Variants of a nanobody against the iron-sulfur cluster insertion protein ErpA

The target was the iron-sulfur cluster insertion protein ErpA from Alphaproteobacteria: MQLPPKVTERAFARLAEIGAGDQGQALRVAVEGGGCSGFQYDIRLDRPAEDDLVLEGGGQKVVVDSVSLPFLEGAVIDFSEELIGARFTIENPNVSSSCGCGTSFAM

The starting nanobody, numbered sequentially along its chain, was: QLQLVESGGGLVQAGGSMRLSCAASGSKLSYGVGWHRQAPGKQRELVAAISDGRTYYDDSVKGRFTISRDNTKNTVYLQMNSLKVEDTAVYYCARNSGLSFDEWDYWGQGTQVTVSS

Folding the sequences together gives this model.
């Protein structure tokens, strides 16, 4: 891994708010085939797996599986604090286009 | 294991009032809770939500419905006033995942609200 993804303080703070680490869970960020532009993010709570990249902060973890990791080089995982549009977001330098919600993209 | 149980539904005349309750057991409601409703032939829609003192209301219910939370009872309420026939639906409470505003990870079984004219 030349340039691992980064996780912002806002993203870790949100995980702490929902209590993920207290239940042994991490935020899993994965890249799946499909979606409106050929790829999509799958963002969910999950237990860390043996081969995951683990990013730690504030007692919380974000995990990325080895298959997804190349798609996320240099990405920034953040949390949007908009009133109605609150969600985890991914700023990905490898993306050439994305759908409006940010969950689908093309390379 | 978080479980959500709705109560308080039933039959009410238009213009009347009703309060729904969503009791949580197995763990506390650590993040946002929303009331959704599904009328026959319609898609389920978010009606009201509450998270850490902040509230959201769909435009169709603003001024008539009030969501509130009692942390000591681990319960969320929906006070429904000035009820209309159009409010007839199955009402569900759900917990927000905390990952996205539109993602709900635990659902109650629902309670029927029927508003007669």
């Amino acid at each position: 891994m030349q340039l691992p993804p980064k996780v912002t303080e806002r993203a870790f703070a949100r995980l702490a708010e929902i209590g993920a680490g207290d239940q042994g869970q991490a935020l899993r960020v994965a890249v799946e085939g499909g979606g409106c532009s050929g790829f999509q993010y799958d963002i969910r709570l999950d237990r860390p797996a043996e081969d995951d990249l683990v990013l730690e902060g504030g007692g919380q973890k974000v995990v990325v599986d080895s298959v997804s990791l190349p798609f996320l080089e240099g990405a920034v995982i953040d949390f949007s604090e908009e009133l109605i549009g609150a969600r985890f977001t991914i700023e990905n330098p490898n993306v050439s286009s994305s759908c409006g919600c940010g969950t689908s993209f093309a390379m | 294991q978080l479980q959500l149980v709705e109560s308080g539904g039933g039959l009410v005349q238009a213009g009347g009032s009703m309060r729904l309750s969503c009791a949580a057991s197995g763990s506390k409601l650590s993040y946002g809770v929303g009331w959704h409703r599904q009328a026959p032939g319609k898609q389920r829609e978010l009606v009201a939500a509450i998270s850490d003192g902040r509230t959201y209301y769909d435009d169709s219910v603003k001024g008539r419905f009030t969501i509130s939370r009692d942390n000591t009872k681990n319960t969320v309420y929906l006070q429904m006033n000035s009820l209309k026939v159009e409010d007839t639906a199955v009402y569900y409470c759900a917990r927000n995942s905390g990952l996205s505003f539109d993602e709900w990870d635990y659902w109650g079984q629902g309670t029927q609200v029927t508003v007669s004219s």

All structures here were modeled, and the binding outcomes were predicted from those models rather than measured.

1. The first variant combined Y31I in the nanobody's CDR1 with D52S in CDR2, and it outperformed the starting design in silico. Y31 had rested against target I18, while I31 reached both I18 and its neighbor E17 on the same target helix. D52 had lacked a steady partner, whereas S52 formed a hydrogen bond with target E17. Removing a negative charge near that glutamate plausibly helped, although the two mutations were not tested separately. This variant became the incumbent, the design on which further mutations were made.

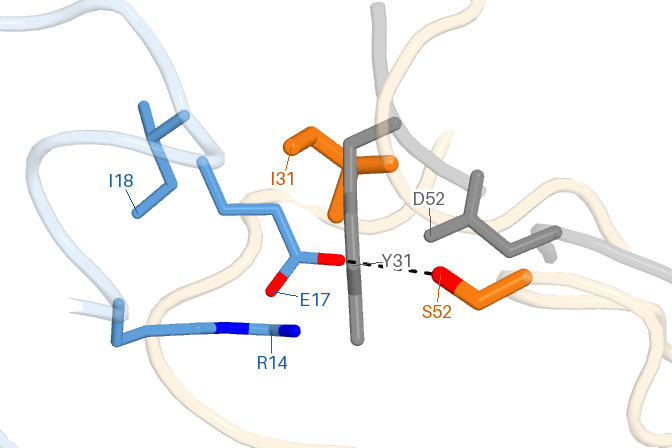
Y31I and D52S are shown beside target R14, E17 and I18, with old side chains in gray, new ones in orange and target residues in blue. The close-ups each come from a single predicted structure, whose polar contacts are dashed; the text follows the consensus of the predictions, so the two can differ.

2. With T55Y in CDR2 and L99W in CDR3, predicted binding was far weaker than for the incumbent. T55 had only grazed target L83, but L99 had nestled against target R44, L45 and F88 and shared a backbone hydrogen bond with F88. The variant could not be placed reliably on the target, so its new contacts were unknown. Tryptophan may have been too large for the leucine's site. Neither mutation was kept.

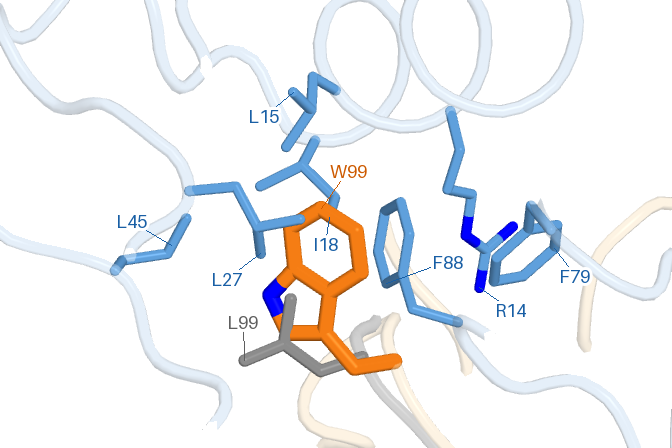
L99W is overlaid on the earlier design's pose, among target residues including I18, L27, L45 and F88.

3. The pair I31Y and L99F was strongly disfavored by the calculation and was set aside. It removed the isoleucine lying against target E17 and I18 and put an aromatic ring where leucine had met the target's strands. No dependable arrangement of the complex emerged. Since the starting design had accommodated Y31, suspicion fell more on the phenylalanine.

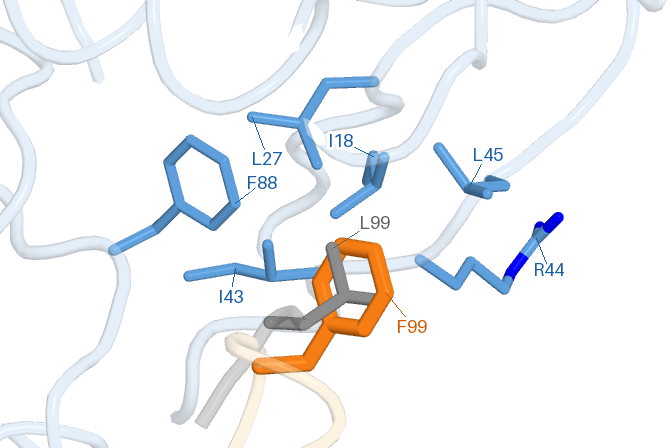
L99F is shown with target I18, L27, I43, R44, L45 and F88.

4. Next came R54Y and F101G, which underperformed the incumbent by a wide margin in silico. R54 had leaned on target L83. F101 had covered I84, G85 and A86 in the same target loop, with a backbone hydrogen bond to A86. The variant's position was too uncertain to assign contacts, but glycine removed a large hydrophobic side chain and may also have loosened the backbone that made this bond.

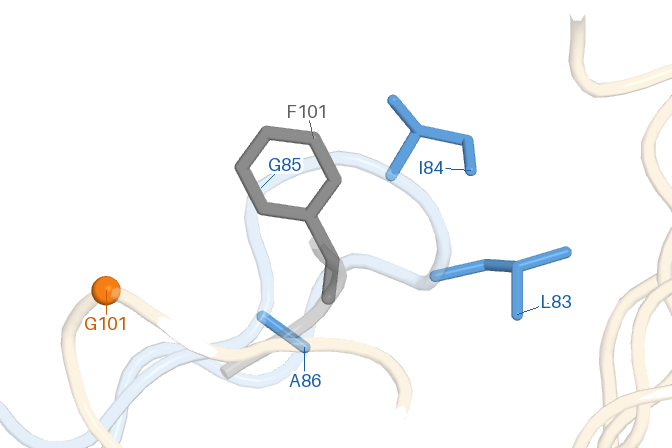
F101G is overlaid on the earlier design's pose, beside target L83, I84, G85 and A86.

5. At the same two positions, R54N and F101V were computed to be highly unfavorable. Asparagine shortened the side chain that had reached target L83, and valine offered much less surface than phenylalanine to the loop around target I84. The model gave no trustworthy placement. Hydrophobic character alone may have been insufficient at position 101, although the loss of R54 could also have mattered in both variants.

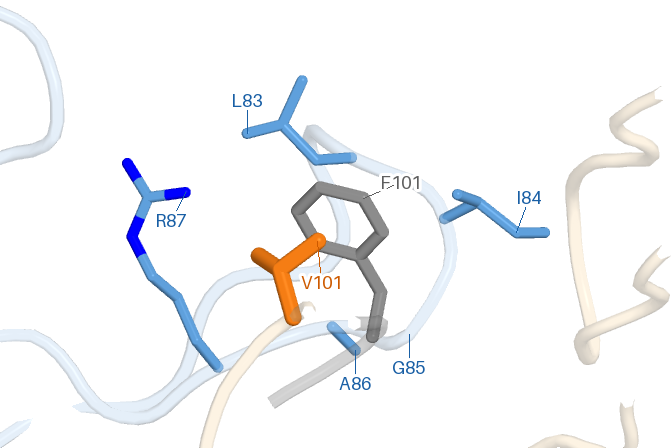
F101V is shown against the target segment from L83 to R87.

6. A variant carrying I31L and L99F had much weaker predicted binding, and the incumbent stayed. I31L changed only the branching of the side chain beside target E17 and I18, while L99F again enlarged the one beside target R44, L45 and F88. New contacts could not be read with confidence. F99 had now fared poorly with two different residues at position 31, which suggested a site better shaped for leucine than for a flat, rigid ring.

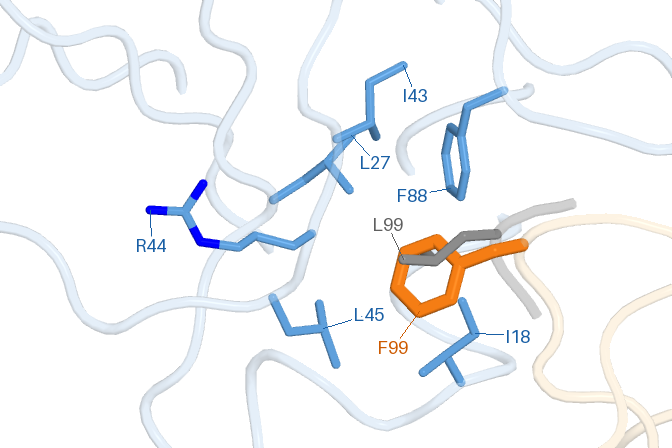
L99F appears among target residues including L27, R44, L45 and F88.

7. Combining L99F with F101G was expected to hurt binding severely. Both original residues had joined side-chain packing to a backbone hydrogen bond, L99 with target F88 and F101 with target A86. With both replaced, the nanobody had no well-defined position on the target. This agreed with the earlier variants containing either mutation, but did not show which cost more.

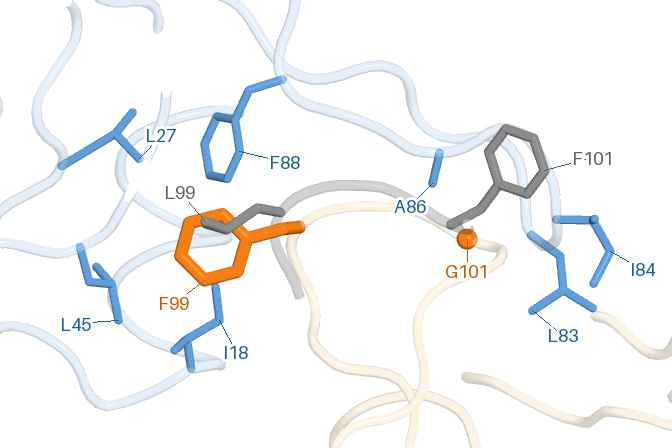
L99F and F101G are shown with target residues including L45, I84, A86 and F88.

8. The calculation heavily disfavored S51D together with S97I. In the incumbent, S51 had only brushed target L83, and S97 had been similarly peripheral to target I18. Those slight contacts did not explain so large a loss, and the variant's geometry was unreliable. A charge beside the target leucine or crowding near the helix were both possibilities.

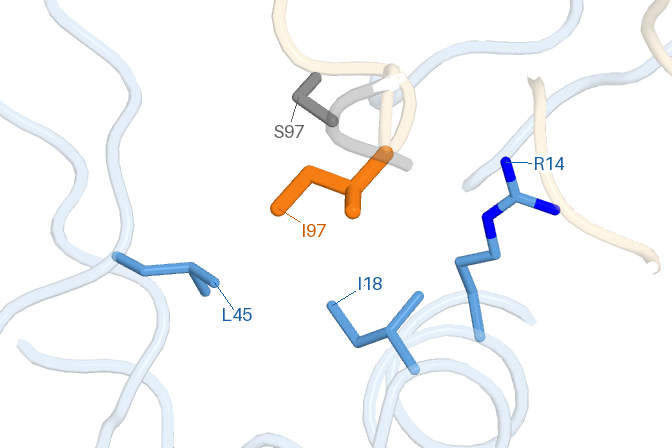
S97I is shown near target R14, I18 and L45.

9. S30R with F101I made predicted binding far weaker, and neither was retained. S30 had made only glancing contact with target E17, while F101 had lain along target I84, G85 and A86. An arginine could in principle pair with that glutamate, but the complex was too uncertain to show it. Isoleucine, like valine, may have been a poor substitute for the broad face of the ring.

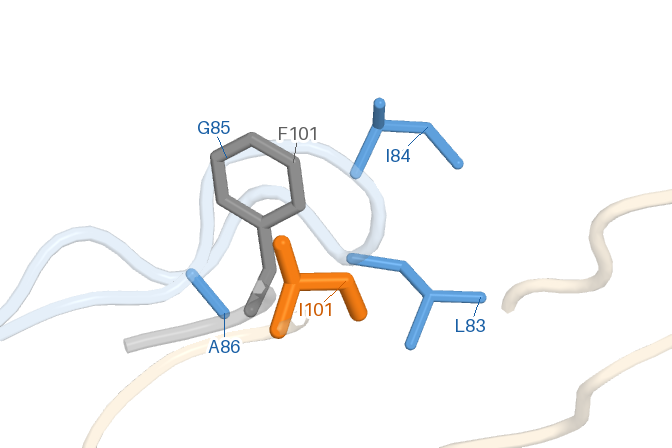
F101I is shown beside target L83, I84, G85 and A86.

10. The adjacent mutations S51I and S52K were strongly favored by the calculation. I51 packed against target L83, which serine had hardly reached. K52 replaced the serine's hydrogen bond to target E17 with packing and a salt bridge, although it also lay near the like charge of target R14. Elsewhere, S100 gained contact with target R87, and F101 gained target L83 while losing G85. Fuller hydrophobic coverage of the target loop and the new charge pair could each have contributed. The variant became the incumbent.

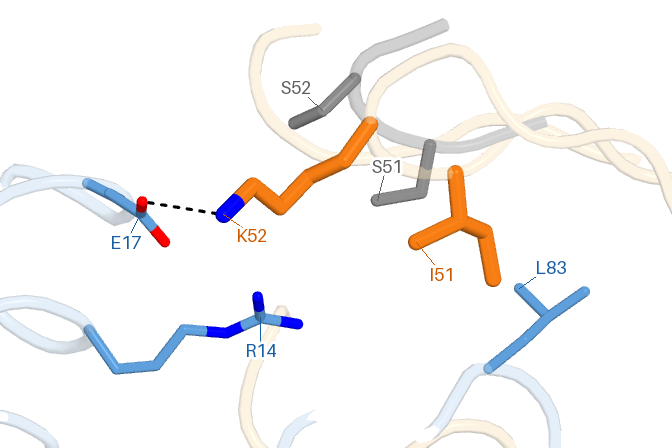
S51I and S52K are shown with target R14, E17 and L83.

11. Against this incumbent, R54L and G98E were computed to be very unfavorable. R54 had contacted target L83, and the backbone of G98 had formed a hydrogen bond with target R14. Glutamate might have seemed a natural partner for that arginine, yet no credible docking resulted. Position 98 may have needed glycine's small size or backbone freedom, though an effect of R54L could not be excluded.

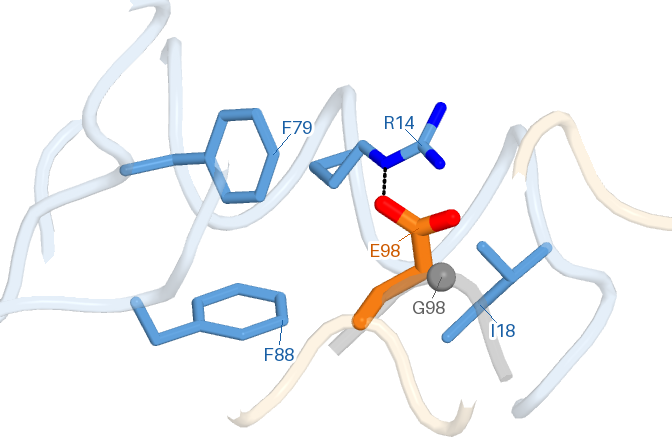
G98E is shown with target R14, I18, F79 and F88.

12. Two leucine mutations, G98L and F101L, underperformed greatly in silico and were dropped. One added bulk where the backbone had bonded to target R14, and the other removed the ring lying on target L83 and I84. The model left the new contacts unresolved. The result fitted a need for glycine at 98, a preference for phenylalanine at 101, or both.

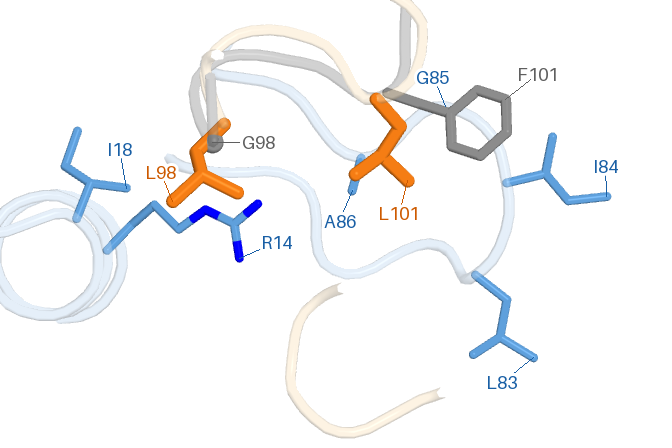
G98L and F101L are shown with target R14, I18 and the loop from L83 to A86.

13. G98D and L99V together were expected to hurt binding a great deal. They altered the stretch of CDR3 that had linked target R14 on the helix to target R44, L45 and F88 on the strands, and the variant had no convincing placement. Valine may have been too short for a site where the aromatic residues seemed too large. Aspartate was an equally plausible cause, given the other variants at 98.

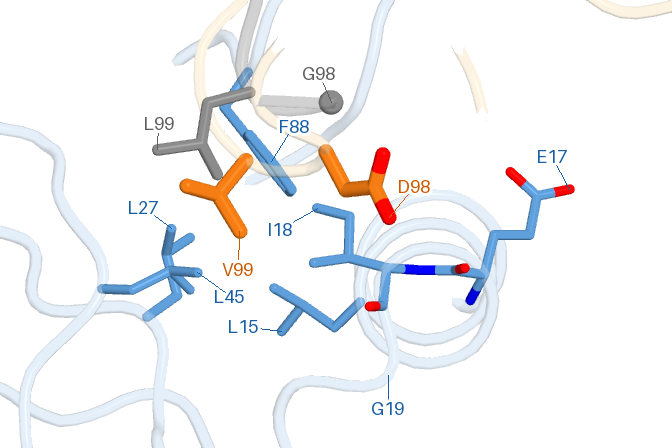
G98D and L99V are overlaid on the earlier design's pose, near target residues including I18, L27, L45 and F88.

14. For K52D with R54I, predicted binding was much weaker, so the incumbent remained. The charge reversal exchanged partners: D52 formed a salt bridge with target R14 but sat near the negative charge of target E17. I54 still touched target L83, as arginine had, but I51 and F101 both lost their contacts with it. The new salt bridge apparently could not offset some combination of repulsion at the helix and thinner packing on the loop.

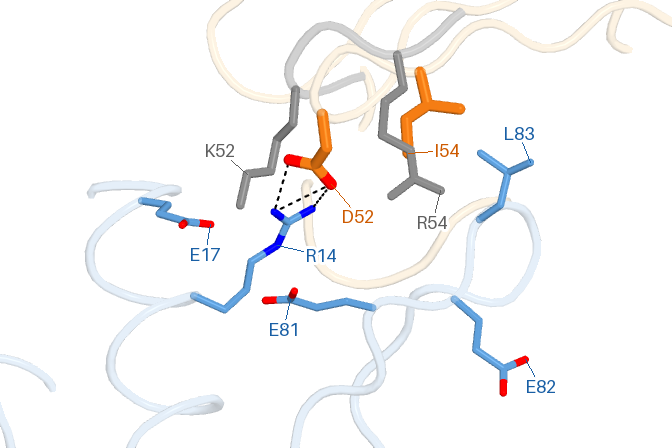
K52D and R54I are shown with target R14, E17, E81, E82 and L83.

15. The variant with I31V and K52Q was sharply disfavored by the calculation and was not kept. In the incumbent, I31 had reached target R14 as well as E17 and I18, and the shorter valine retained only the latter two. Q52 gave up the salt bridge to target E17, but formed hydrogen bonds with both E17 and R14 and lay against that arginine. The lost contacts may have mattered, but with those gains they did not readily explain the size of the drop.

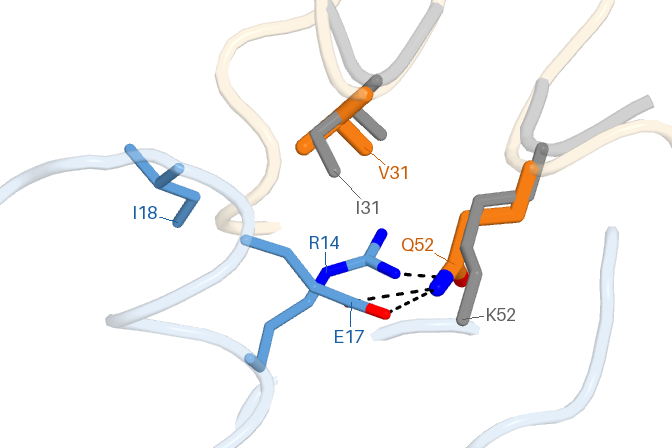
I31V and K52Q are shown beside target R14, E17 and I18.

16. I31N and F101T, both polar replacements, were computed to be deeply unfavorable. They removed hydrophobic side chains from two patches, the target helix at R14, E17 and I18 and the target loop at L83 and I84. The resulting complex was too poorly defined to inspect. Asparagine and threonine probably offered too little nonpolar surface, though their separate effects were unknown.

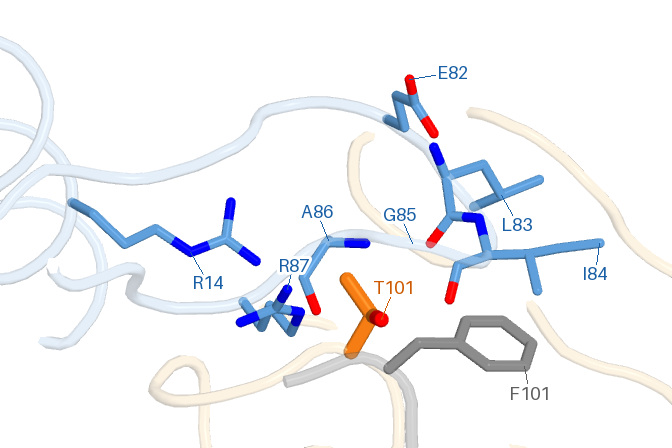
F101T is overlaid on the earlier design's pose, with target R14 and the segment from E82 to R87.

17. With K52S and S100R, predicted binding was stronger than for the incumbent. S52 again formed a hydrogen bond with target E17, giving up the salt bridge but also removing a positive charge near target R14. R100 lay against target R87, as serine had, while I51 lost its contact with target L83. Reduced repulsion at the helix or more packing surface from the long arginine might have helped, but the contacts did not settle the cause. Both mutations were carried forward.

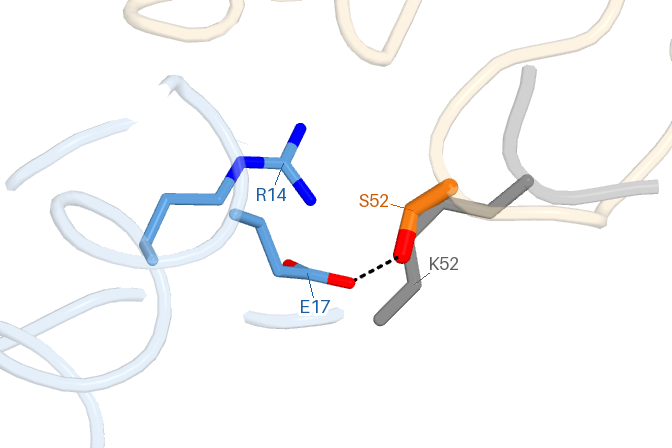
K52S is shown beside target R14 and E17.

Variant 17 was the best design overall and far outperformed the start in silico. It differed from the start by Y31I, S51I, D52S and S100R, and its interface was modeled with confidence.

Its sequence was: QLQLVESGGGLVQAGGSMRLSCAASGSKLSIGVGWHRQAPGKQRELVAAIISGRTYYDDSVKGRFTISRDNTKNTVYLQMNSLKVEDTAVYYCARNSGLRFDEWDYWGQGTQVTVSS

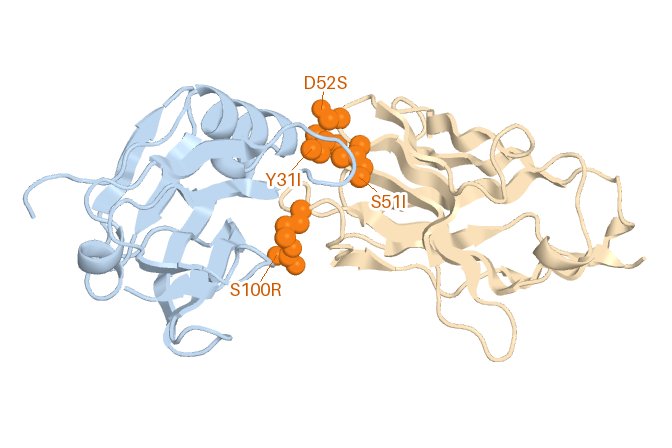
The whole final complex is shown with the target in pale blue, the nanobody in pale orange and the side chains that differ from the start as orange spheres.

Taken together, the predictions favored a CDR3 built around G98, L99 and F101. Glycine offered its backbone to target R14, a medium-sized aliphatic leucine fitted against target R44, L45 and F88, and phenylalanine covered target L83 and I84 while its backbone bonded to target A86. Position 100 accepted serine or arginine against target R87.

At the target helix, the calculation preferred designs with isoleucine at nanobody position 31, spanning target R14, E17 and I18, and serine or lysine at 52 to engage target E17. A salt bridge there was not required. S30 added a hydrogen bond to the backbone of target I18. At the target loop, the best design kept Y56 against target I84 and R54 against target L83, with that arginine also bonding to the backbone of target E81. It retained I51 too, although that residue's packing did not persist.

The predictions argued against adding a side chain at nanobody position 98, placing an aromatic residue or valine at 99, or using a smaller, nonaromatic residue at 101. They also disfavored variants with aspartate at 51 or 52, and those that replaced R54. Because every variant changed two residues, these preferences were inferences from paired mutations, best supported at 98, 99 and 101, where several different replacements all accompanied much weaker predicted binding.